# Antibody substitutions against an Idiomarina PEGA domain-containing protein

The target was a PEGA domain-containing protein from Idiomarina: MKKALLLAASLSLLTTACAYQPHQETQVVDDRPQVSFVWQHDSVDADQAEVYVDGQRFGTVSEFAYPDNAVPVLIGEHVIEVRHGDTVLYSKRDYFGESISYKLEVTND

The starting antibody Fv, numbered sequentially along each chain, was: VH: EVQLQQSGAELVRPGSSVKISCKGSGYRFTDYAMNWVKQRPGQGLEWIGQIIPLLGIANYNGKFKGKATLTADKSSSTAYMQLSSLTSEDSAVYFCASLLLFSFGELDFWGQGTSVTVSS VL: DIVLTQSPASLTVSLGQRATISCRASESVIYADYTIMHWYQQKPGQPPKLLIYRASNLQSGIPARFSGSGSRTDFTLTINPVEADDVATYYCQQQHYGTLTFGGGTKLEIK

Structure prediction before any mutation:
Amino acid sequence: MKKALLLAASLSLLTTACAYQPHQETQVVDDRPQVSFVWQHDSVDADQAEVYVDGQRFGTVSEFAYPDNAVPVLIGEHVIEVRHGDTVLYSKRDYFGESISYKLEVTND
Amino acid sequence: EVQLQQSGAELVRPGSSVKISCKGSGYRFTDYAMNWVKQRPGQGLEWIGQIIPLLGIANYNGKFKGKATLTADKSSSTAYMQLSSLTSEDSAVYFCASLLLFSFGELDFWGQGTSVTVSS
Amino acid sequence: DIVLTQSPASLTVSLGQRATISCRASESVIYADYTIMHWYQQKPGQPPKLLIYRASNLQSGIPARFSGSGSRTDFTLTINPVEADDVATYYCQQQHYGTLTFGGGTKLEIK
Repeated sequence: MKKALLLAASLSLLTTACAYQPHQETQVVDDRPQVSFVWQHDSVDADQAEVYVDGQRFGTVSEFAYPDNAVPVLIGEHVIEVRHGDTVLYSKRDYFGESISYKLEVTND
Repeated sequence: EVQLQQSGAELVRPGSSVKISCKGSGYRFTDYAMNWVKQRPGQGLEWIGQIIPLLGIANYNGKFKGKATLTADKSSSTAYMQLSSLTSEDSAVYFCASLLLFSFGELDFWGQGTSVTVSS
Repeated sequence: DIVLTQSPASLTVSLGQRATISCRASESVIYADYTIMHWYQQKPGQPPKLLIYRASNLQSGIPARFSGSGSRTDFTLTINPVEADDVATYYCQQQHYGTLTFGGGTKLEIK
């Protein structure tokens, strides 16, 4: 999806070179995938576990707990990480599709 | 055309607070994080933090926790930074700069800067 | 936090020559196979302007005489040939888990 969004921005050609930078308001509908977490970790509280998408911090797992909340991501490939301090509790690179809601289960293993 | 328009220069007293604004136009405000950068006269650039208006979430440089408070108003496409307990060390030009969410941290669009002068 | 060390602090070159500016990171700036290193030009009284993103990609509207290279921890901005309009301070910048840091800057002058 990052690549597909870059291709859409590239098809607008006069707006960005190769970077995915949608700087023009050509998007009409917000169809962003939604990512929520199911917390099943025994030793770390969800409010102490931090959510990263592509290395950018979005908050704690408790703020995006299924079914009440979600972090919207762009359509495409993303790396979702959950960390407690320097410890990675969950890491997954996956493709996130248009208008789909994802439940990511974070367990002890 | 993307524009980030910052509020005007501020002259303030030590110990007080100041709130400066950055209004974005020409892009979808909720696709970006708004970053704030400090530059003292003749000095380099120092990242203060960012606000993610879509989610109302702020991330701070630890040096500025307790000094800076970042907020945003999605309906007016405006980000705010409040600086508290001002001292002469806070006298600087403050820039806002937009970062596309899910990008790799490049700051593509910059405001013109807001000069804050703390004088006794 | 990743510390970025730029060298030299200032640089004087002749018009038409090559200028080379170094940025060294205290840790790798690779994230998921992406190199998270960016370069900015700042002229006095102006905000910074993005020149190079992700180590080697030229930003739209920036002359091809600017280029970037490097990997992992060692990065170079090259200006070739240097023109009068290039008098400015240049900064490198990275992002690591939501935290951005800048190098200390390199001032370019032409003699």

All structures and binding outcomes here were computational predictions, and none was measured.

## The light-chain CDR3 backbone

The first variant changed light-chain Gly98 to His. The glycine had formed a backbone-to-backbone hydrogen bond with target Gly55. Engagement with the target was predicted to fade sharply, and the starting design remained the running best. The variant could not be placed reliably on the target, perhaps because such a close backbone approach left little room for a ring.

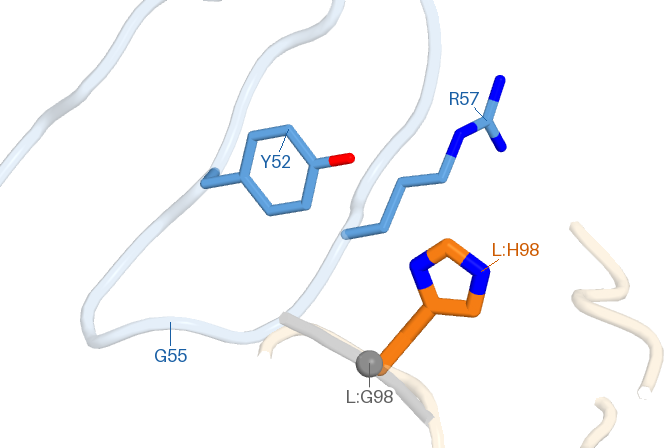
Light-chain Gly98 to His is overlaid on the earlier pose near target Tyr52, Gly55 and Arg57, with the old residue gray, the new one orange and the target blue. Here and below, any dashes link polar atoms that lie close in one sampled model; the description keeps to bonds found in a majority of the models.

## The margins of heavy-chain CDR1 and CDR3

Heavy-chain Tyr27 to His replaced a residue with no consistent target contact. When modeled, it appeared to leave binding essentially unaffected and was not kept. Histidine found no lasting partner either, which probably explained the indifference.

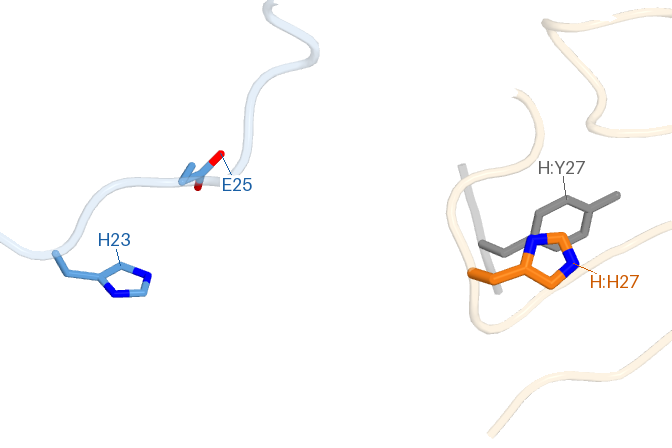
Heavy-chain Tyr27 to His is shown near target His23 and Glu25.

Heavy-chain Asp108 to Ala removed a charge that had no regular partner on the target. The computed call was flat, and the aspartate stayed. Alanine also lacked stable contacts, suggesting that this position contributed little directly.

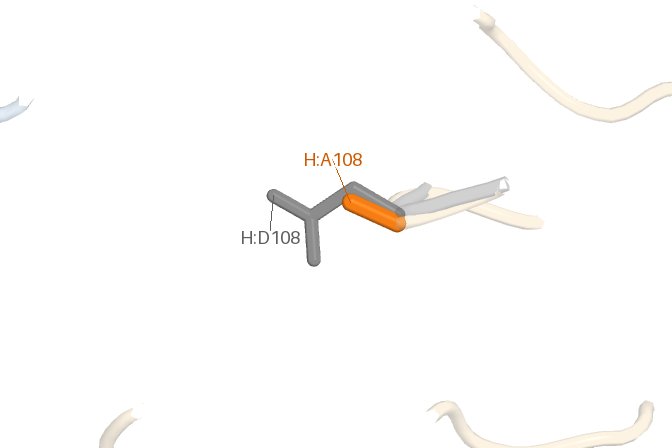
Heavy-chain Asp108 to Ala is shown with the old binder overlaid on the new pose.

## The loops around target Phe58 and Gly55

Heavy-chain Leu55 to Ile altered a side chain resting against target Phe58, Phe64 and Pro72. Against the running best, the predicted advantage went to the variant, which was carried forward. Isoleucine kept target Phe58 and Pro72 but lost Phe64, so the contacts alone did not explain the gain.

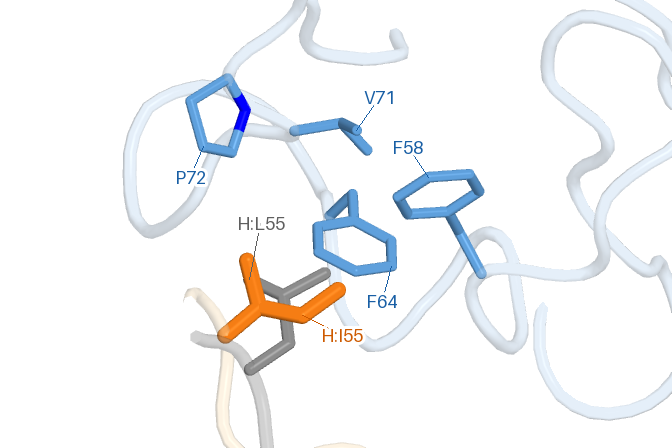
Heavy-chain Leu55 to Ile is shown with target Phe58, Phe64, Val71 and Pro72.

The next variant combined heavy-chain Ile55 to Met, light-chain Ala32 to Met and light-chain Tyr97 to Glu. The isoleucine had touched target Phe58 and Pro72, while the alanine touched target Val79 and bonded through its backbone to target Arg93. The tyrosine had lain against target Tyr52, Glu81 and Arg83, hydrogen-bonding to the latter pair.

Predicted engagement fell steeply, and the variant was dropped. No dependable pose emerged. Glutamate may have been repelled by target Glu81, but its effect could not be separated from those of the methionines.

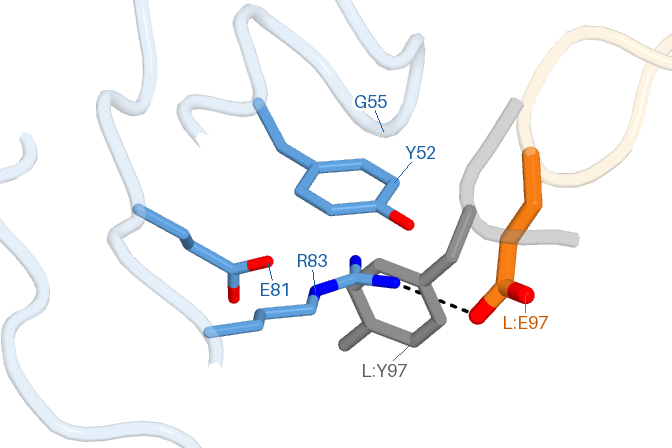
Light-chain Tyr97 to Glu is shown with target Tyr52, Gly55, Glu81 and Arg83.

Three heavy-chain substitutions followed: Ile52 to Phe, Ile55 to Tyr and Phe102 to Ser. All three old residues had touched target Phe58, and Ile55 also reached target Pro72. Phe102 had additionally met target Val53, Val73, Leu74 and His78, with a backbone hydrogen bond to target Gln56.

The modeled combination appeared to impair binding and was discarded. The new phenylalanine met target Gln56, Arg57 and Phe58, while the tyrosine met target Phe64, Val71 and Pro72 and bonded to the target Ala70 backbone. Serine kept only the backbone bond. Contacts were both gained and lost elsewhere, so the new rings may have nudged the interface, though no single cause was isolated.

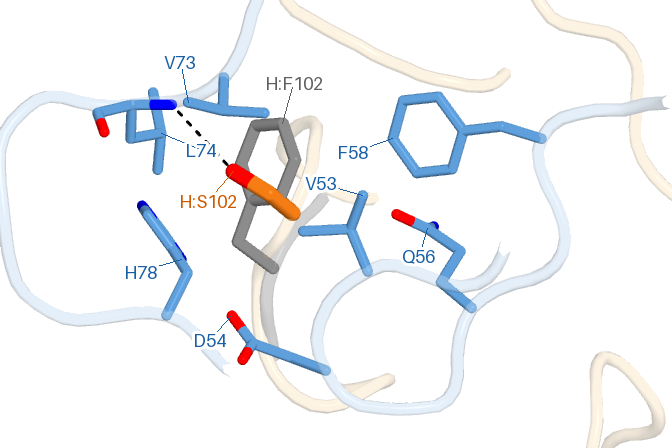
Heavy-chain Phe102 to Ser is shown with target Val53, Asp54, Gln56, Phe58, Leu74 and His78.

Heavy-chain Leu101 to Asp and Phe102 to Leu came with light-chain Gly98 to Val. The original leucine had grazed target Gln56, Phe58 and Leu74, the phenylalanine had occupied its largely hydrophobic patch, and the glycine had bonded to target Gly55.

The prediction was that binding went down, so the running best stood. The pose shifted, with aspartate brushing target Lys3 and the new leucine meeting target Glu77. Valine preserved the backbone bond and touched target Gln56, but light-chain Tyr97 lost target Tyr52 and Glu81. That rearrangement plausibly contributed to the decline.

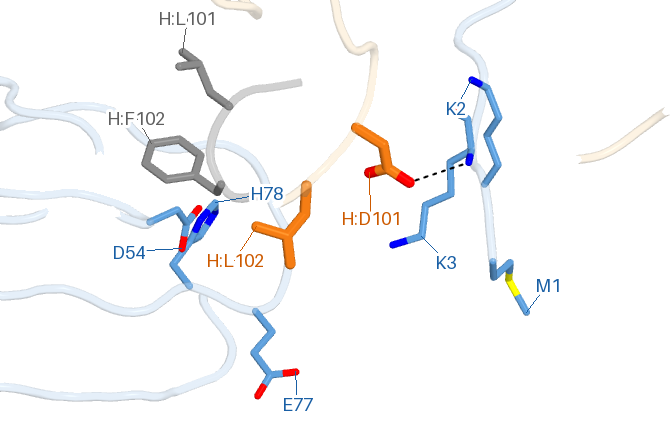
Heavy-chain Phe102 to Leu and Leu101 to Asp are shown near target Lys3, Asp54, Glu77 and His78, with the old binder overlaid on the new pose.

Another variant joined heavy-chain Leu54 to Met and Leu99 to Glu with light-chain Gln95 to Phe. Heavy-chain Leu54 had leaned on target Arg32 and Pro72. The other leucine had only skimmed target Gln56, and the glutamine had skimmed target Asp54, Gly55 and Gln56.

Compared with the running best, the variant held the predicted advantage, and all three substitutions were kept. Methionine and glutamate retained their predecessors' contacts, while phenylalanine settled against target Gly55 and Gln56. Heavy-chain Gln50 and Ile52 also gained contacts with target Gln56, although light-chain CDR1 lost hydrogen bonds. A closer fit around that glutamine may have helped, but the credit belonged to the set.

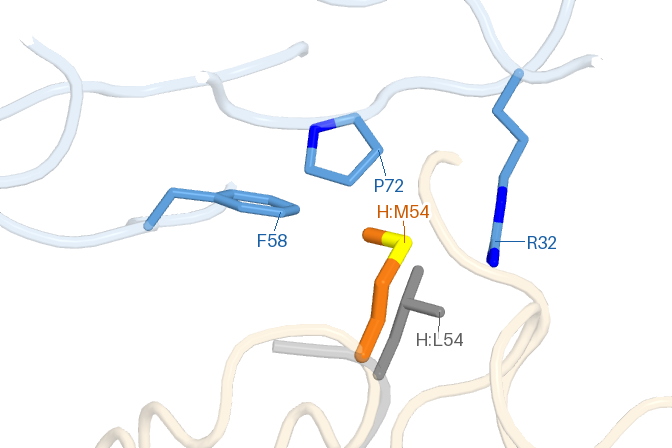
Heavy-chain Leu54 to Met is shown with target Arg32, Phe58 and Pro72.

## The aromatic contacts of both chains

Heavy-chain Phe102 to Leu was next combined with light-chain Tyr31 to His and Gly98 to Arg. The phenylalanine had covered the patch around target Phe58. The tyrosine had touched target Asp54, Gly55 and Val79 and, like the glycine, bonded to the target Gly55 backbone.

Engagement was expected to weaken greatly, and nothing was retained. Without a trustworthy pose, the new contacts were unknown. Crowding by arginine at the backbone contact was one possibility, consistent with the earlier histidine there.

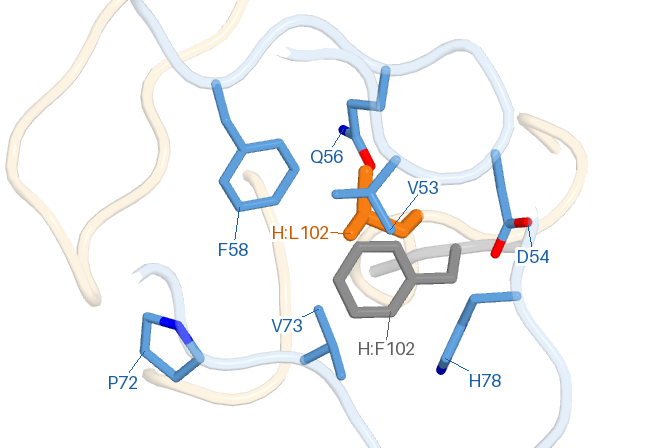
Heavy-chain Phe102 to Leu is overlaid on the earlier pose near target Val53, Phe58, Val73 and His78.

Heavy-chain Thr30 to Ile accompanied light-chain Phe95 to Ser and Tyr97 to Arg. The threonine had hydrogen-bonded to target Arg32, the phenylalanine had covered target Gly55 and Gln56, and the tyrosine had engaged target Tyr52, Gly55, Glu81 and Arg83.

In the model, this appeared to impair binding severely, and the variant was set aside. Its placement was uncertain. Removing two rings and a hydrogen-bonding threonine probably cost contacts, and arginine might have been repelled by target Arg83.

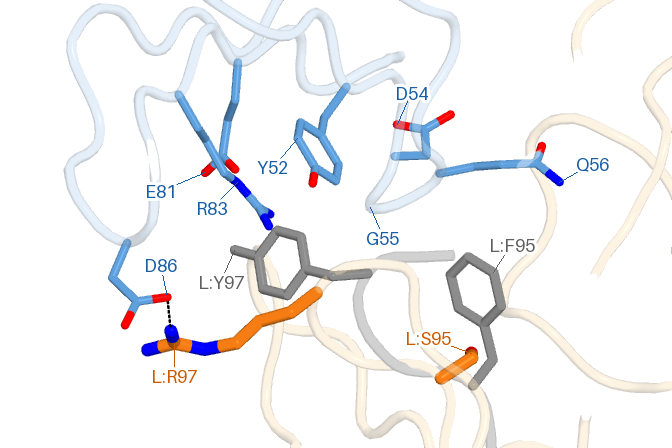
Light-chain Tyr97 to Arg and Phe95 to Ser are shown with target Tyr52, Gly55, Gln56, Glu81 and Arg83.

The heavy chain then received Asp31 to Gly, Leu101 to Ile and Phe102 to Tyr. The aspartate had formed a salt bridge with target Arg32, and the leucine had lightly touched the target patch that the phenylalanine occupied.

The computed verdict put binding far down, leaving the running best unchanged. No convincing complex was obtained. Glycine could not supply the salt bridge, and tyrosine's hydroxyl may have fitted poorly, but neither explanation was tested alone.

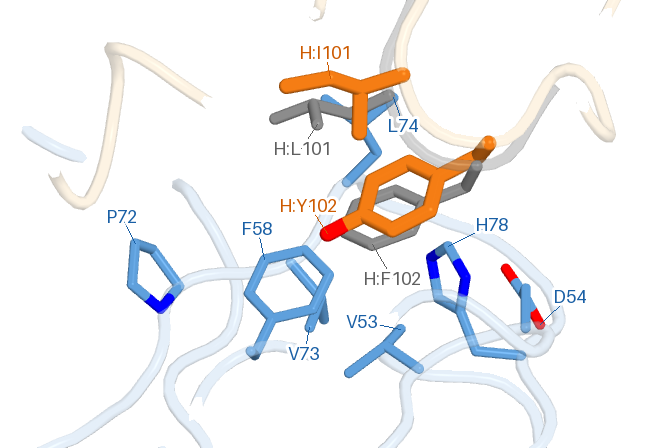
Heavy-chain Phe102 to Tyr and Leu101 to Ile are shown with target Val53, Phe58, Val73, Leu74 and His78.

## Contacts along target Asp54 to Phe58

Heavy-chain Ile52 to Thr changed a residue nestled against target Gln56 and Phe58. The predicted advantage lay with the running best, so isoleucine stayed. Threonine only grazed those partners, and heavy-chain Asn59 lost a hydrogen bond to target Arg57, although light-chain Tyr97 gained one to target Gly55. The smaller, more polar side chain probably covered the target's ring less well.

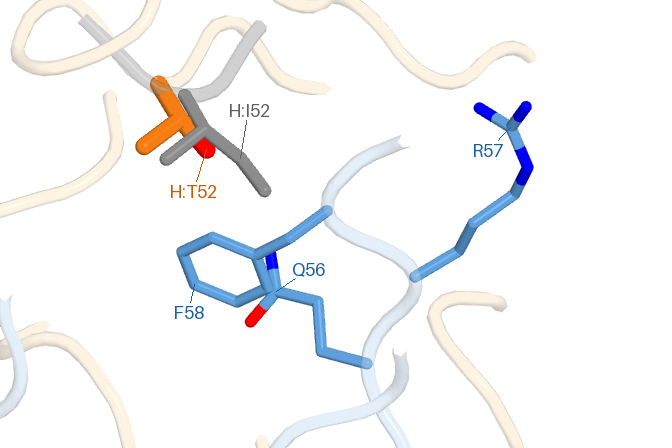
Heavy-chain Ile52 to Thr is shown with target Gln56, Arg57 and Phe58.

Heavy-chain Phe102 to Ser was then tried alone. The ring had contacted target Val53, Phe58, Val73, Leu74 and His78, and its backbone had bonded to target Gln56. Engagement was predicted to intensify greatly, and this became the running best.

Serine hydrogen-bonded to target Asp54 and His78. Heavy-chain Asp31 and Leu101 now pressed against target Leu74, and heavy-chain Met54 reached target Phe58. The small hydroxyl side chain apparently satisfied polar partners while its neighbors took over the hydrophobic surface. Serine had lacked these bonds in the earlier triple variant, suggesting that its value depended on its surroundings.

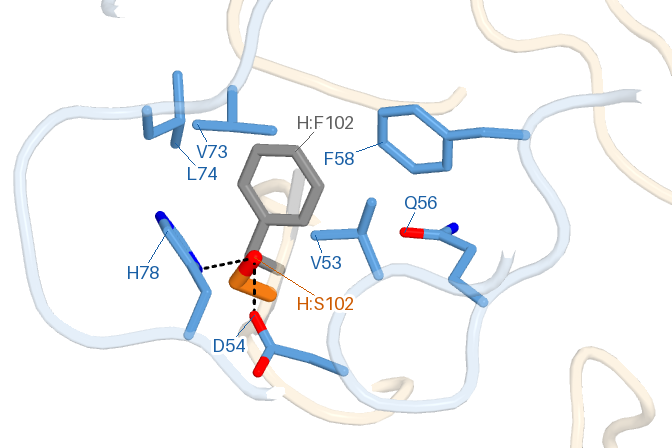
Heavy-chain Phe102 to Ser is shown with target Asp54, Gln56, Phe58, Leu74 and His78.

Heavy-chain Asn59 to Glu replaced a residue hydrogen-bonded to the backbone and side chain of target Arg57. Modeled binding appeared about unchanged, and asparagine was retained. Glutamate formed a salt bridge with the same arginine, probably a roughly even exchange.

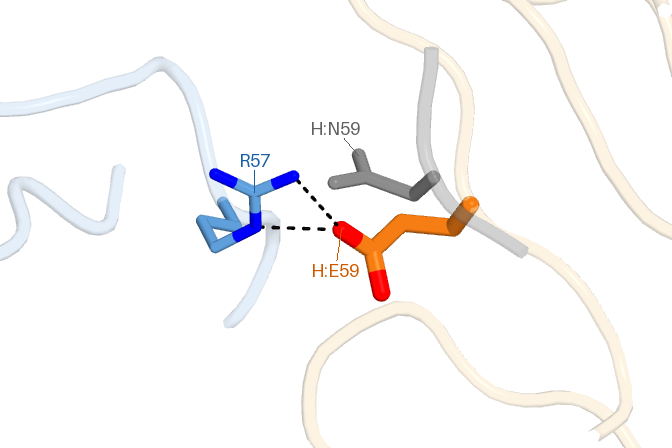
Heavy-chain Asn59 to Glu is shown with target Arg57.

Light-chain Tyr31 to Ser removed a side chain that had touched target Asp54 and Gly55 and bonded to the latter's backbone. The forecast for binding was flat, and tyrosine stayed. In a shifted pose, the new serine scarcely reached target Gly55, and heavy-chain Ser102 lost target Asp54. Fresh contacts from heavy-chain Leu101 to target Gln56 and light-chain Ala32 to target Val79 may have compensated.

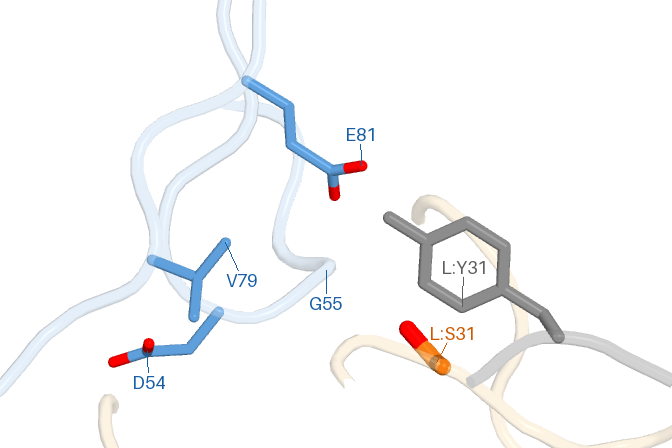
Light-chain Tyr31 to Ser is shown with target Asp54, Gly55, Val79 and Glu81.

Heavy-chain Ile52 to Pro and Asn59 to Val were combined with light-chain Phe95 to Tyr. The isoleucine had touched target Gln56 and Phe58, the asparagine had bonded to target Arg57, and the phenylalanine had met target Gly55 and Gln56.

The predicted comparison heavily favored the running best, which was kept. The variant had no reliable pose. Proline may have distorted the loop, valine could not form side-chain hydrogen bonds, and tyrosine's hydroxyl may have been crowded, but their shares were unresolved.

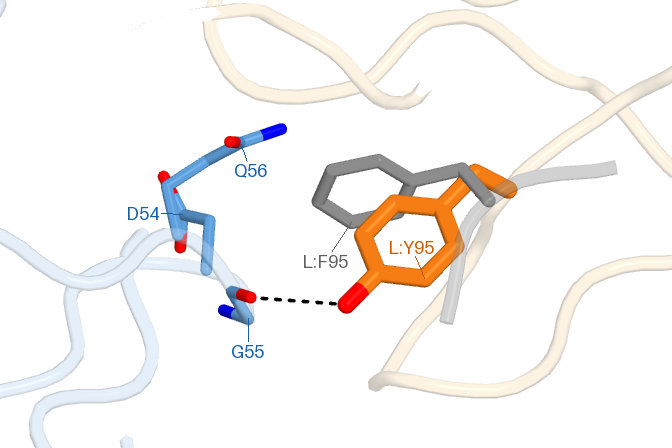
Light-chain Phe95 to Tyr is shown with target Asp54, Gly55 and Gln56.

## The whole interface

The overall best carried heavy-chain Leu54 to Met, Leu55 to Ile, Leu99 to Glu and Phe102 to Ser, plus light-chain Gln95 to Phe. It had a confidently modeled interface and was predicted to bind far better than the start.

Its sequence was: VH: EVQLQQSGAELVRPGSSVKISCKGSGYRFTDYAMNWVKQRPGQGLEWIGQIIPMIGIANYNGKFKGKATLTADKSSSTAYMQLSSLTSEDSAVYFCASELLSSFGELDFWGQGTSVTVSS VL: DIVLTQSPASLTVSLGQRATISCRASESVIYADYTIMHWYQQKPGQPPKLLIYRASNLQSGIPARFSGSGSRTDFTLTINPVEADDVATYYCQQFHYGTLTFGGGTKLEIK

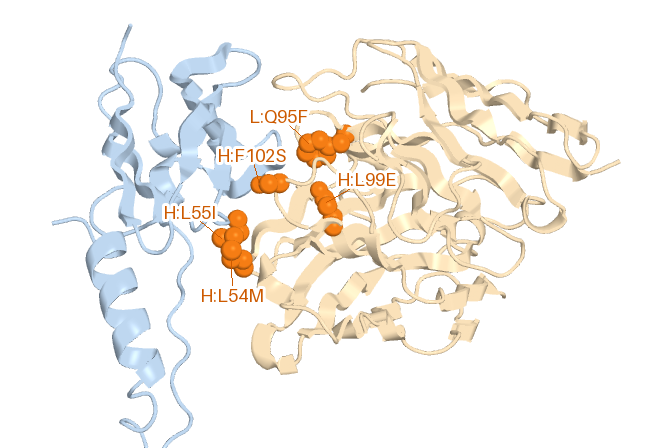
The whole complex is shown with the target pale blue, the binder pale orange and side chains that differ from the start as orange spheres.

The predictions favored hydrophobic cover over target Phe58, Pro72 and Leu74, supplied by heavy-chain Ile52, Met54, Ile55, Ile57, Leu100 and Leu101. Beside it, they favored a small hydrogen-bonding residue, heavy-chain Ser102, facing target Asp54 and His78. Single substitutions supported heavy-chain Ile52, Ile55 and Ser102, along with light-chain Gly98 against the target Gly55 backbone.

The favored design also placed aromatic light-chain Phe95 against target Gly55 and Gln56, and light-chain Tyr97 against target Tyr52, Glu81 and Arg83. Acidic heavy-chain Asp31 and light-chain Asp33 paired with target Arg32 and Arg93, respectively. None of these was tested alone. Target Arg57 accepted either asparagine or glutamate at heavy-chain position 59, and light-chain position 31 tolerated serine.

The predictions argued against histidine at light-chain position 98 and threonine at heavy-chain position 52. Less directly, the combined variants cautioned against other large side chains at light-chain position 98 and against either charge in place of light-chain Tyr97.